# Reshaping a nanobody against a TetR-type protein

The starting design is a nanobody set against a helical face of an HTH tetR-type domain-containing protein.

Target sequence: MPKQVDPEARRRHVVDALFRVVVRDGLQRTSLRAVADEAGLNIGSLRHYFSGQQELMRFAMRSMLERVAVRLVDRVDEIGELVDYSRREQLALCTELLAELLPLDAHRRAEVTVFLDFNTAARTDPSLADLSRQTAEGVRDLVRRVLGRLDDAGTLRPGLDRAVETEKLASLVDGLGLNGVLHPEVLDPDLCHAVLRAHIEGLAR

Starting nanobody: QVQLVETGGGLVQPGGSLRLSCTASGFTVSEYIMTWYRQAPGKQRELVAVIYSITGRTNYTDSVRGRFTISRDNTKNMVYLQMNSLKPEDTAVYYCNVLFSSSWGQGTQVTVSS

Every structure and binding outcome here is computed, not measured. Residues are numbered sequentially along each chain, without an antibody numbering scheme.

All three binding loops take part. In CDR1, Glu31 forms a salt bridge with target Arg58, and Tyr32 hydrogen-bonds to target Asp130. CDR2 gathers around target Glu66, while Phe100 of CDR3 rests against target Ala69, Leu72 and Gly138. The framework also contributes, with Leu47 on target Val73 and Arg65 paired with target Asp77.

Each design is made from, and compared with, the best one so far, called the parent sequence. All replacements are in the nanobody.

## Design 1: Ile54Tyr and Phe100Arg

Ile54 in CDR2 lies against target Arg11, Phe59, Arg62 and Ser63, and Phe100 covers the target patch around Leu72. The predicted effect of Ile54Tyr with Phe100Arg is a large impairment.

No reliable binding pose emerges. Tyrosine may crowd its site, or arginine may bring charge onto a nonpolar surface; the pair cannot separate these possibilities.

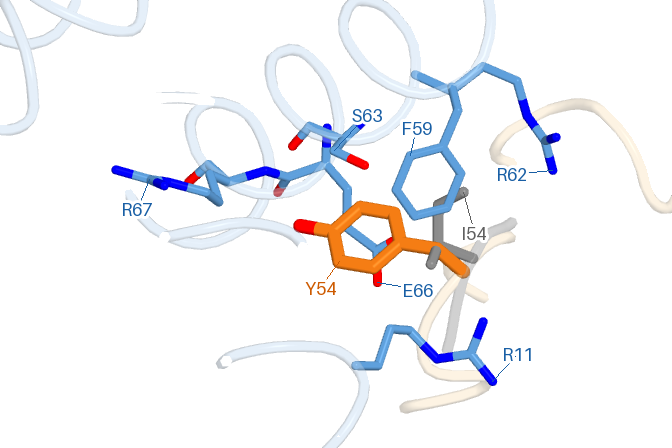
Ile54Tyr overlaid on the parent pose near target Arg11, Phe59 and Arg62, with the old side chain gray, the new one orange and target residues blue. Dashes in these pictures mark polar contacts in a single prediction; some don't hold up in repeat predictions, and the text doesn't count them.

## Design 2: Ser53Asp and Phe100Trp

Ser53 only grazes target Arg62 and Glu66, while Phe100 supplements its packing with a backbone hydrogen bond to target Gly138. As far as predicted binding goes, Ser53Asp with Phe100Trp is beneficial, and both enter the parent sequence.

Asp53 forms a salt bridge with target Arg62, though it sits near the like-charged Glu66. Trp100 gives up the backbone bond and lies on target Ala69, Leu72 and Val73, and framework Gln44 gains a hydrogen bond to target Arg149. The charge pair, the broader ring or both may account for the gain.

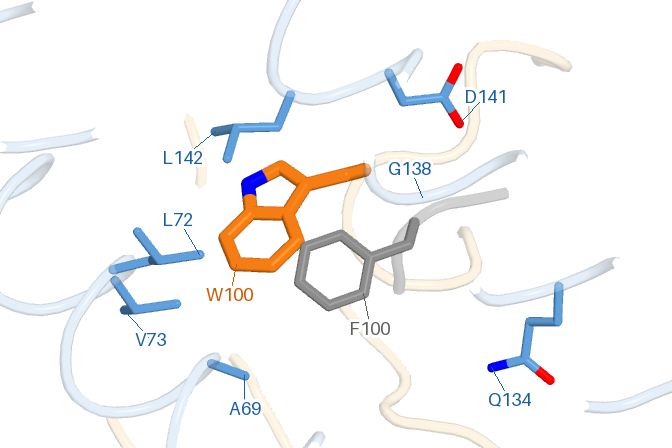
Phe100Trp beside target Ala69, Leu72, Val73 and Gly138.

## Design 3: Tyr52Phe and Thr55Lys

Tyr52 rests on target Glu66, Ala69 and Val70, and Thr55 hydrogen-bonds to that glutamate through both backbone and side chain. When Tyr52Phe with Thr55Lys is evaluated for binding, the computed call is strongly unfavorable.

The nanobody cannot be placed with confidence. Each replacement removes a hydroxyl group, and either loss could matter.

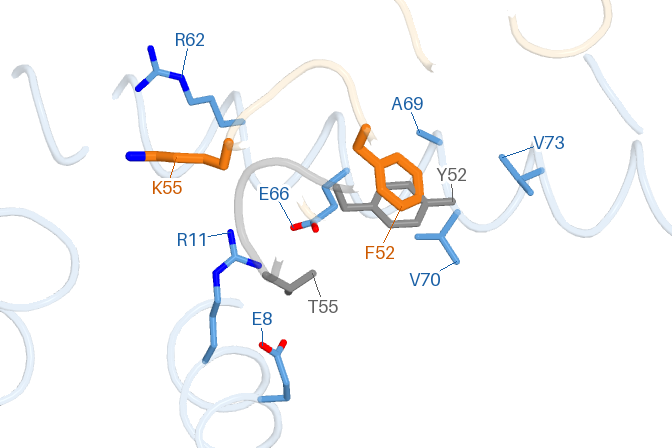
Tyr52Phe and Thr55Lys near target Glu66, Ala69 and Val70.

## Design 4: Tyr52Phe

Here the only change is to the ring lying on target Glu66, Ala69 and Val70. Once Tyr52Phe is made, the modelled interaction is severely undermined.

The pose is again uncertain, so this replacement is damaging even without Lys55. The hydroxyl appears important, although the parent's contacts show no hydrogen bond that would explain why.

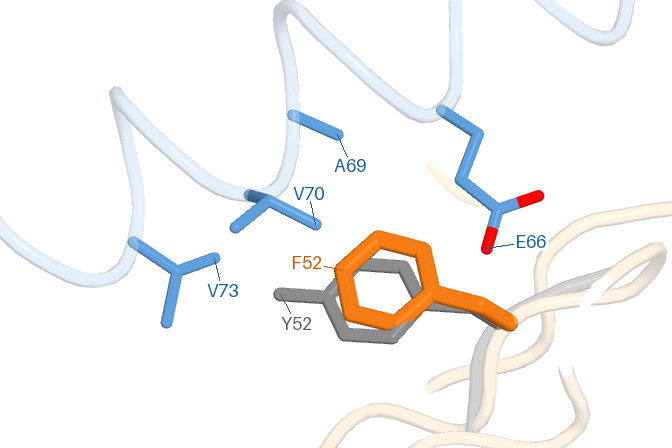
Tyr52Phe with target Glu66, Ala69, Val70 and Val73.

## Design 5: Ile33Trp and Leu99Thr

In the parent sequence, Ile33 of CDR1 brushes target Leu65, Glu66 and Ala69, and Leu99 of CDR3 leans on target Val73. For Ile33Trp with Leu99Thr, the prediction is a major impairment.

There is no dependable complex to inspect. Tryptophan may need more room than position 33 offers, while the shorter, more polar threonine may forfeit a hydrophobic contact.

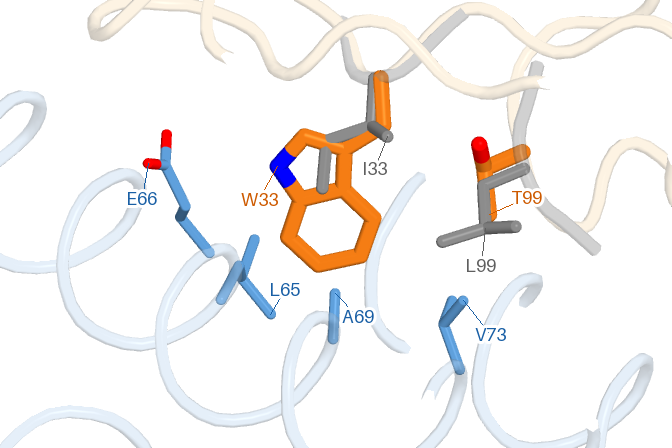
Ile33Trp and Leu99Thr overlaid on the parent pose, with target Leu65, Glu66, Ala69 and Val73.

## Design 6: Asp53Tyr and Leu99Tyr

Asp53 pairs with target Arg62, and Leu99 touches target Val73. For modelled binding, Asp53Tyr with Leu99Tyr is highly detrimental.

Tyr53 lies against target Arg62 without the salt bridge. Tyr99 reaches target Ala69 and Val73, while Trp100 trades target Ala69 for Val68. The lost charge pair or the shifted tryptophan may outweigh the added packing.

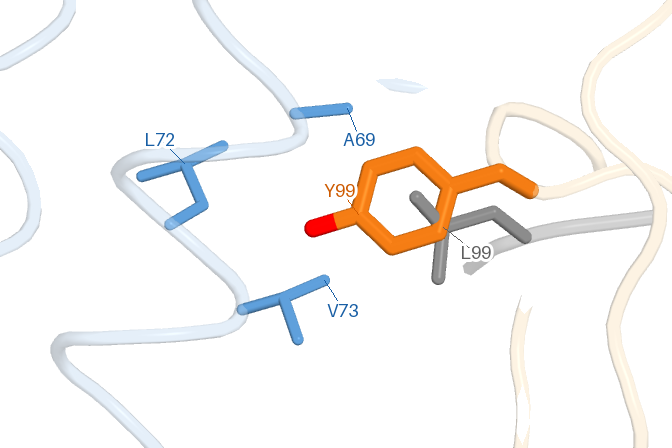
Leu99Tyr beside target Ala69, Leu72 and Val73.

## Design 7: Ser101Asp

Ser101 in CDR3 makes a backbone hydrogen bond to target Asp141. Ser101Asp is evaluated for its effect on binding, and the predicted call is neutral; the parent sequence keeps serine.

Asp101 loses that bond and approaches the negative charge of target Glu137. Both changes look costly, so the contacts do not explain the tolerance.

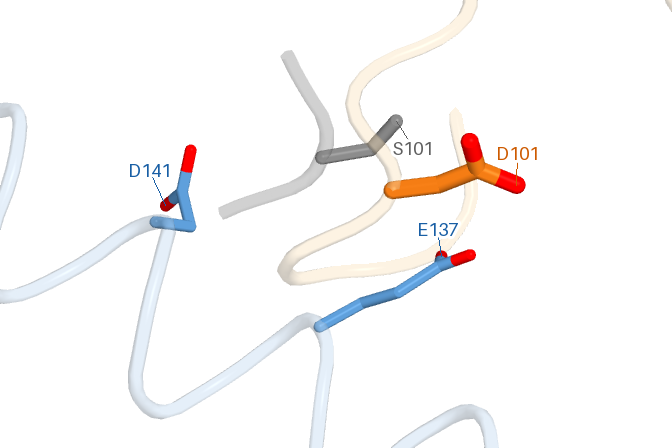
Ser101Asp with target Glu137 and Asp141.

## Design 8: Thr55Asp

Thr55 both presses against and hydrogen-bonds to target Glu66. With Thr55Asp in place, the interaction is expected to be much weaker.

No trustworthy pose results. Aspartate probably replaces a hydrogen-bond donor with a charge that repels the glutamate.

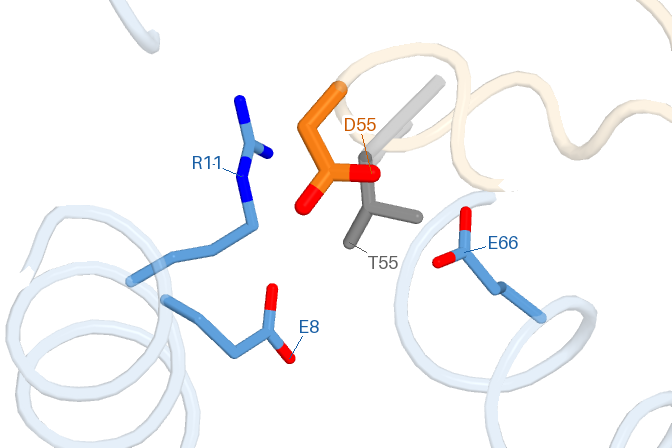
Thr55Asp overlaid on the parent pose, with target Glu8, Arg11 and Glu66.

## Design 9: Ile54Gln and Ser102Lys

Ile54 nestles among target Arg11, Phe59, Arg62 and Glu66, and Ser102 makes a backbone hydrogen bond to target Asp141. The computed effect of Ile54Gln with Ser102Lys is a large impairment.

Gln54 keeps the backbone bond to target Glu66, but its packing shrinks to Phe59 and Arg62. Lys102 loses its hydrogen bond and merely skims target Arg144. Either loop's reduced contact could be responsible.

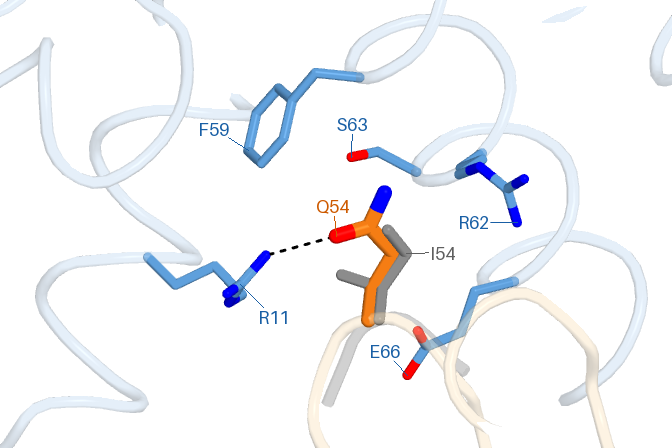
Ile54Gln among target Arg11, Phe59, Arg62 and Glu66.

## Design 10: Glu31Tyr and Tyr32Phe

Glu31 pairs with target Arg58 but also lies near the like-charged Asp130; Tyr32 rests on target Gln134. In terms of predicted binding, Glu31Tyr with Tyr32Phe is very detrimental.

The complex has no well-defined pose. Losing the salt bridge may cost more than relieving the repulsion gains, though the missing Tyr32 hydroxyl could also contribute.

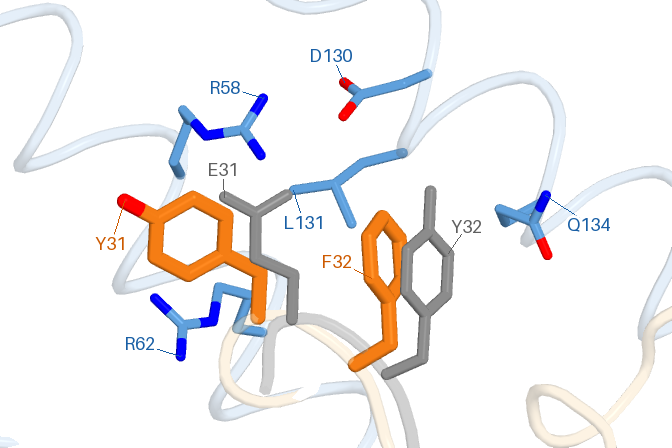
Glu31Tyr and Tyr32Phe near target Arg58, Asp130 and Gln134.

## Design 11: Thr55Lys and Ser102Lys

Thr55 and Ser102 hydrogen-bond to target Glu66 and Asp141, respectively. On evaluating Thr55Lys with Ser102Lys, the computed verdict is strongly unfavorable.

The nanobody's placement is unreliable. Lysine might seem suited to acidic neighbors, but its long, flexible chain may not reproduce threonine's close fit. Neither lysine has been tested alone.

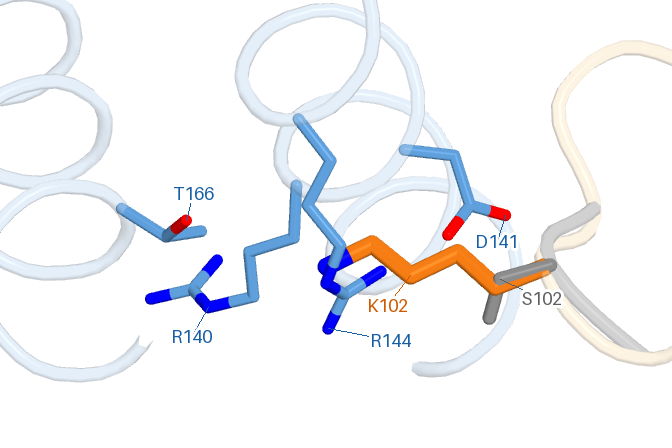
Ser102Lys overlaid on the parent pose, with target Arg140, Asp141 and Arg144.

## Design 12: Ile54Tyr and Trp100Arg

Ile54 occupies the site by target Phe59, and Trp100 covers target Ala69, Leu72 and Val73. Once Ile54Tyr and Trp100Arg are made, the predicted interaction is badly undermined.

No credible pose appears. This sequence is design 1 plus Asp53, so the aspartate evidently cannot rescue the combination.

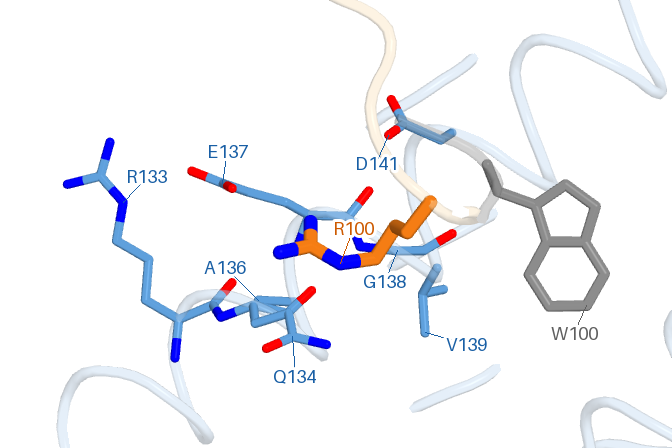
Trp100Arg overlaid on the parent pose, with target Gln134, Glu137 and Gly138.

## Design 13: Ser30Asn and Asp53Gly

Both old residues engage target Arg62, Ser30 by a backbone hydrogen bond and Asp53 by a salt bridge. The forecast for Ser30Asn with Asp53Gly is a severe impairment.

Asn30 retains its bond, but Gly53 makes little contact, and gains at binder Glu31 and Ile54 do not compensate. Glycine is the likelier cause, since it removes the side chain and may loosen the loop, but its effect is not isolated.

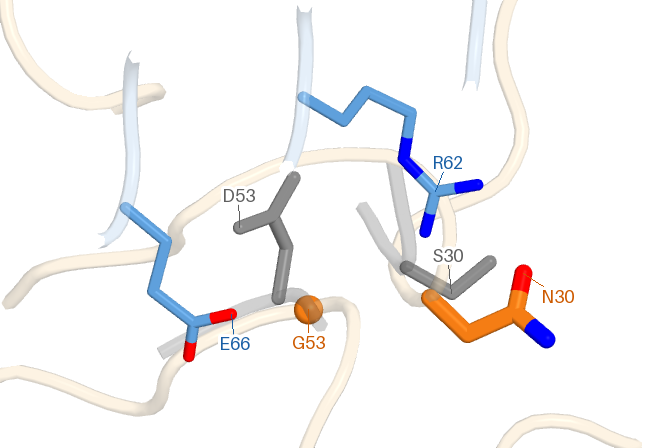
Ser30Asn and Asp53Gly with target Arg62 and Glu66.

## Design 14: Tyr52Trp and Ile54Gly

Tyr52 and Ile54 both touch target Glu66, the first also reaching target Val70 and the second target Phe59. As far as computed binding goes, Tyr52Trp with Ile54Gly is highly detrimental.

The binding arrangement is unresolved. A larger ring may not fit at position 52, and glycine removes the hydrophobic side chain at 54.

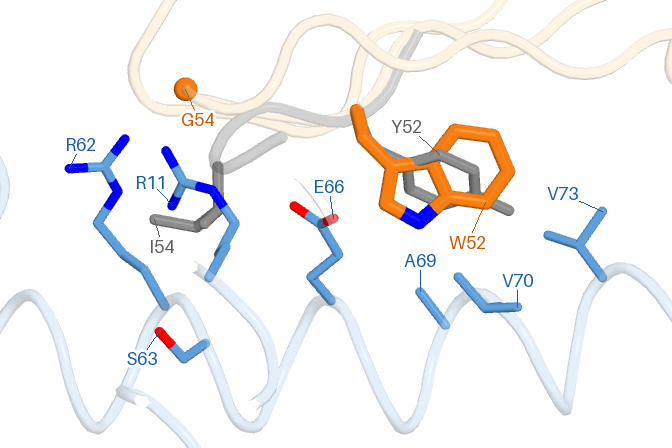
Tyr52Trp and Ile54Gly overlaid on the parent pose, with target Arg62, Glu66 and Val70.

## Design 15: Tyr52Arg

Tyr52 spans the target's acidic Glu66 and nonpolar Ala69 and Val70. Tyr52Arg is assessed for binding, and the predicted call is strongly unfavorable.

No convincing pose is found. Since phenylalanine also fares poorly, the site seems to need tyrosine's combination of flat ring and polar tip.

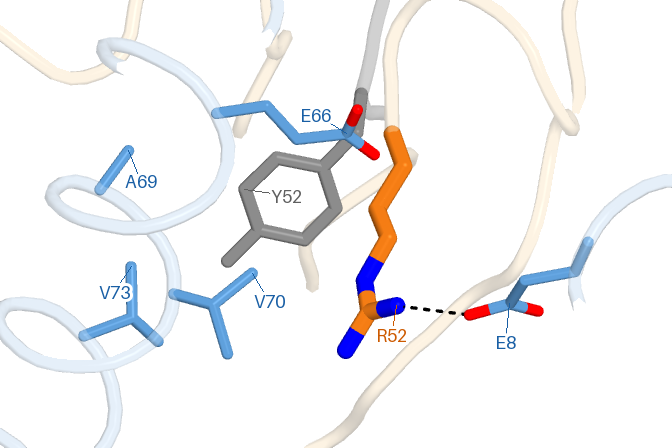
Tyr52Arg near target Glu66, Ala69 and Val70.

## Design 16: Asp53Ser and Trp100Arg

Asp53 pairs with target Arg62, and Trp100 lies on the patch around target Leu72. After Asp53Ser and Trp100Arg, the modelled interaction is greatly weakened.

The pose is indeterminate. Ser53 is compatible with the starting complex, so suspicion falls on Arg100, whose charge probably suits this hydrophobic patch poorly.

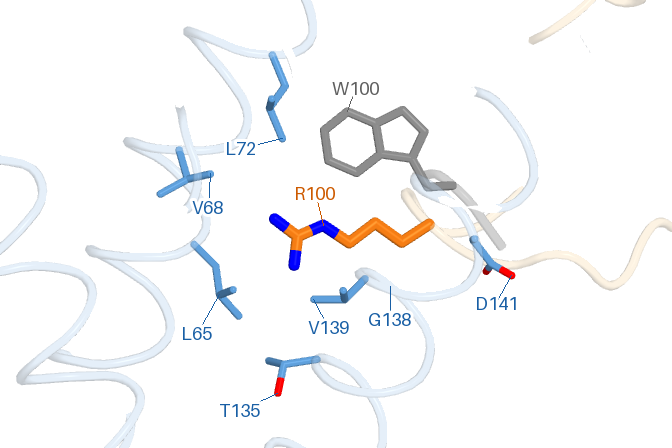
Trp100Arg overlaid on the parent pose, with target Leu65, Val68, Leu72 and Val139.

## Design 17: Asn59His

Asn59 in CDR2 hydrogen-bonds to target Asp74. The predicted effect of Asn59His is an improvement, and it joins the parent sequence.

His59 bonds to target Asp77 instead and rests on Val73. Framework Asp62 also loses its close approach to the like-charged target Asp77. Histidine probably suits this mixed surface because one ring supplies both packing and a hydrogen bond.

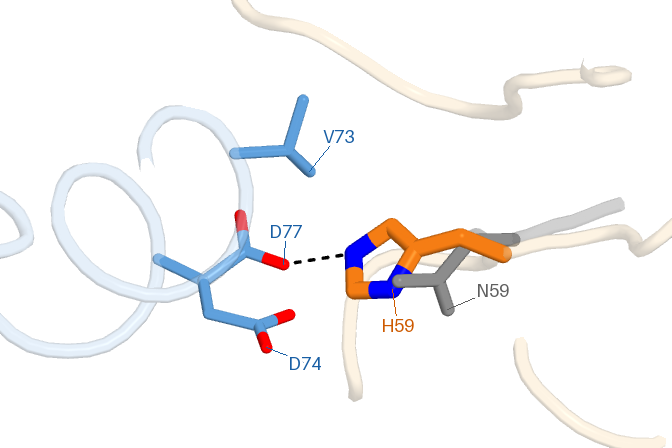
Asn59His with target Val73, Asp74 and Asp77.

## Design 18: Asp53Ser and Leu99Phe

Asp53 sits by target Arg62, which attracts it, and Glu66, which repels it; Leu99 touches target Val73. For predicted binding, Asp53Ser with Leu99Phe is beneficial, and both are kept.

Ser53 hydrogen-bonds to target Arg62 and makes a backbone bond to Glu66. Phe99 lies on target Ala69 and makes a backbone bond to Gln134, while Trp100 gains contact with target Leu65 and Thr135. Relief of repulsion, better seating of CDR3 or both may explain the gain. The return to serine also shows that the Asp53 salt bridge is dispensable in this setting.

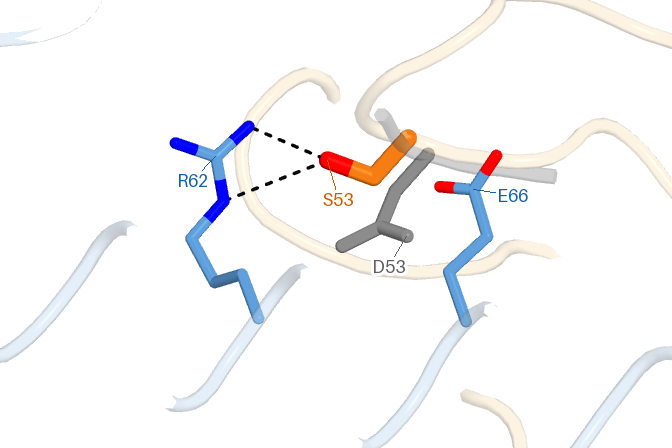
Asp53Ser beside target Arg62 and Glu66.

## The resulting nanobody

Design 18 is the best overall. It differs from the start by Asn59His, Leu99Phe and Phe100Trp, and is predicted to be a far better binder, with a confidently modelled interface.

Final sequence: QVQLVETGGGLVQPGGSLRLSCTASGFTVSEYIMTWYRQAPGKQRELVAVIYSITGRTHYTDSVRGRFTISRDNTKNMVYLQMNSLKPEDTAVYYCNVFWSSSWGQGTQVTVSS

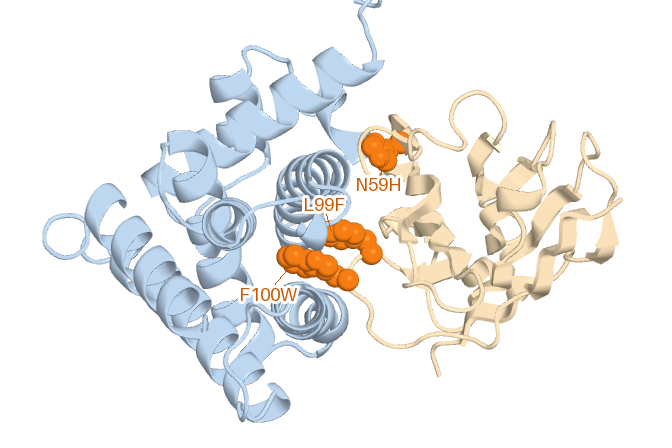
The whole final complex, with the target pale blue, the binder pale orange and side chains that differ from the start as orange spheres.

## What this target wants from a binder

The predictions favor aromatic residues in CDR3. Trp100 settles among target Leu65, Leu72, Leu101, Thr135, Gly138 and Val139, with Phe99 alongside on target Ala69. Every design with arginine at 100 fares poorly, as do the paired replacements that put threonine or tyrosine at 99.

Around target Glu66, they favor a closely fitted CDR2: tyrosine at 52, a small polar residue at 53, hydrophobic isoleucine at 54 and hydrogen-bonding threonine at 55. Farther along, histidine at 59 serves both target Val73 and Asp77. In CDR1, the favored design retains acidic Glu31 against target Arg58 and Tyr32 bonded to target Asp130.

The evidence is most direct at 52, 55 and 59, where single replacements isolate the effect. The predictions argue against removing the Tyr52 hydroxyl, putting arginine at 52 or placing an acid at 55. Less directly, they discourage glycine or bulky rings at 53 and 54, and adding lysine merely because an acidic target residue lies nearby.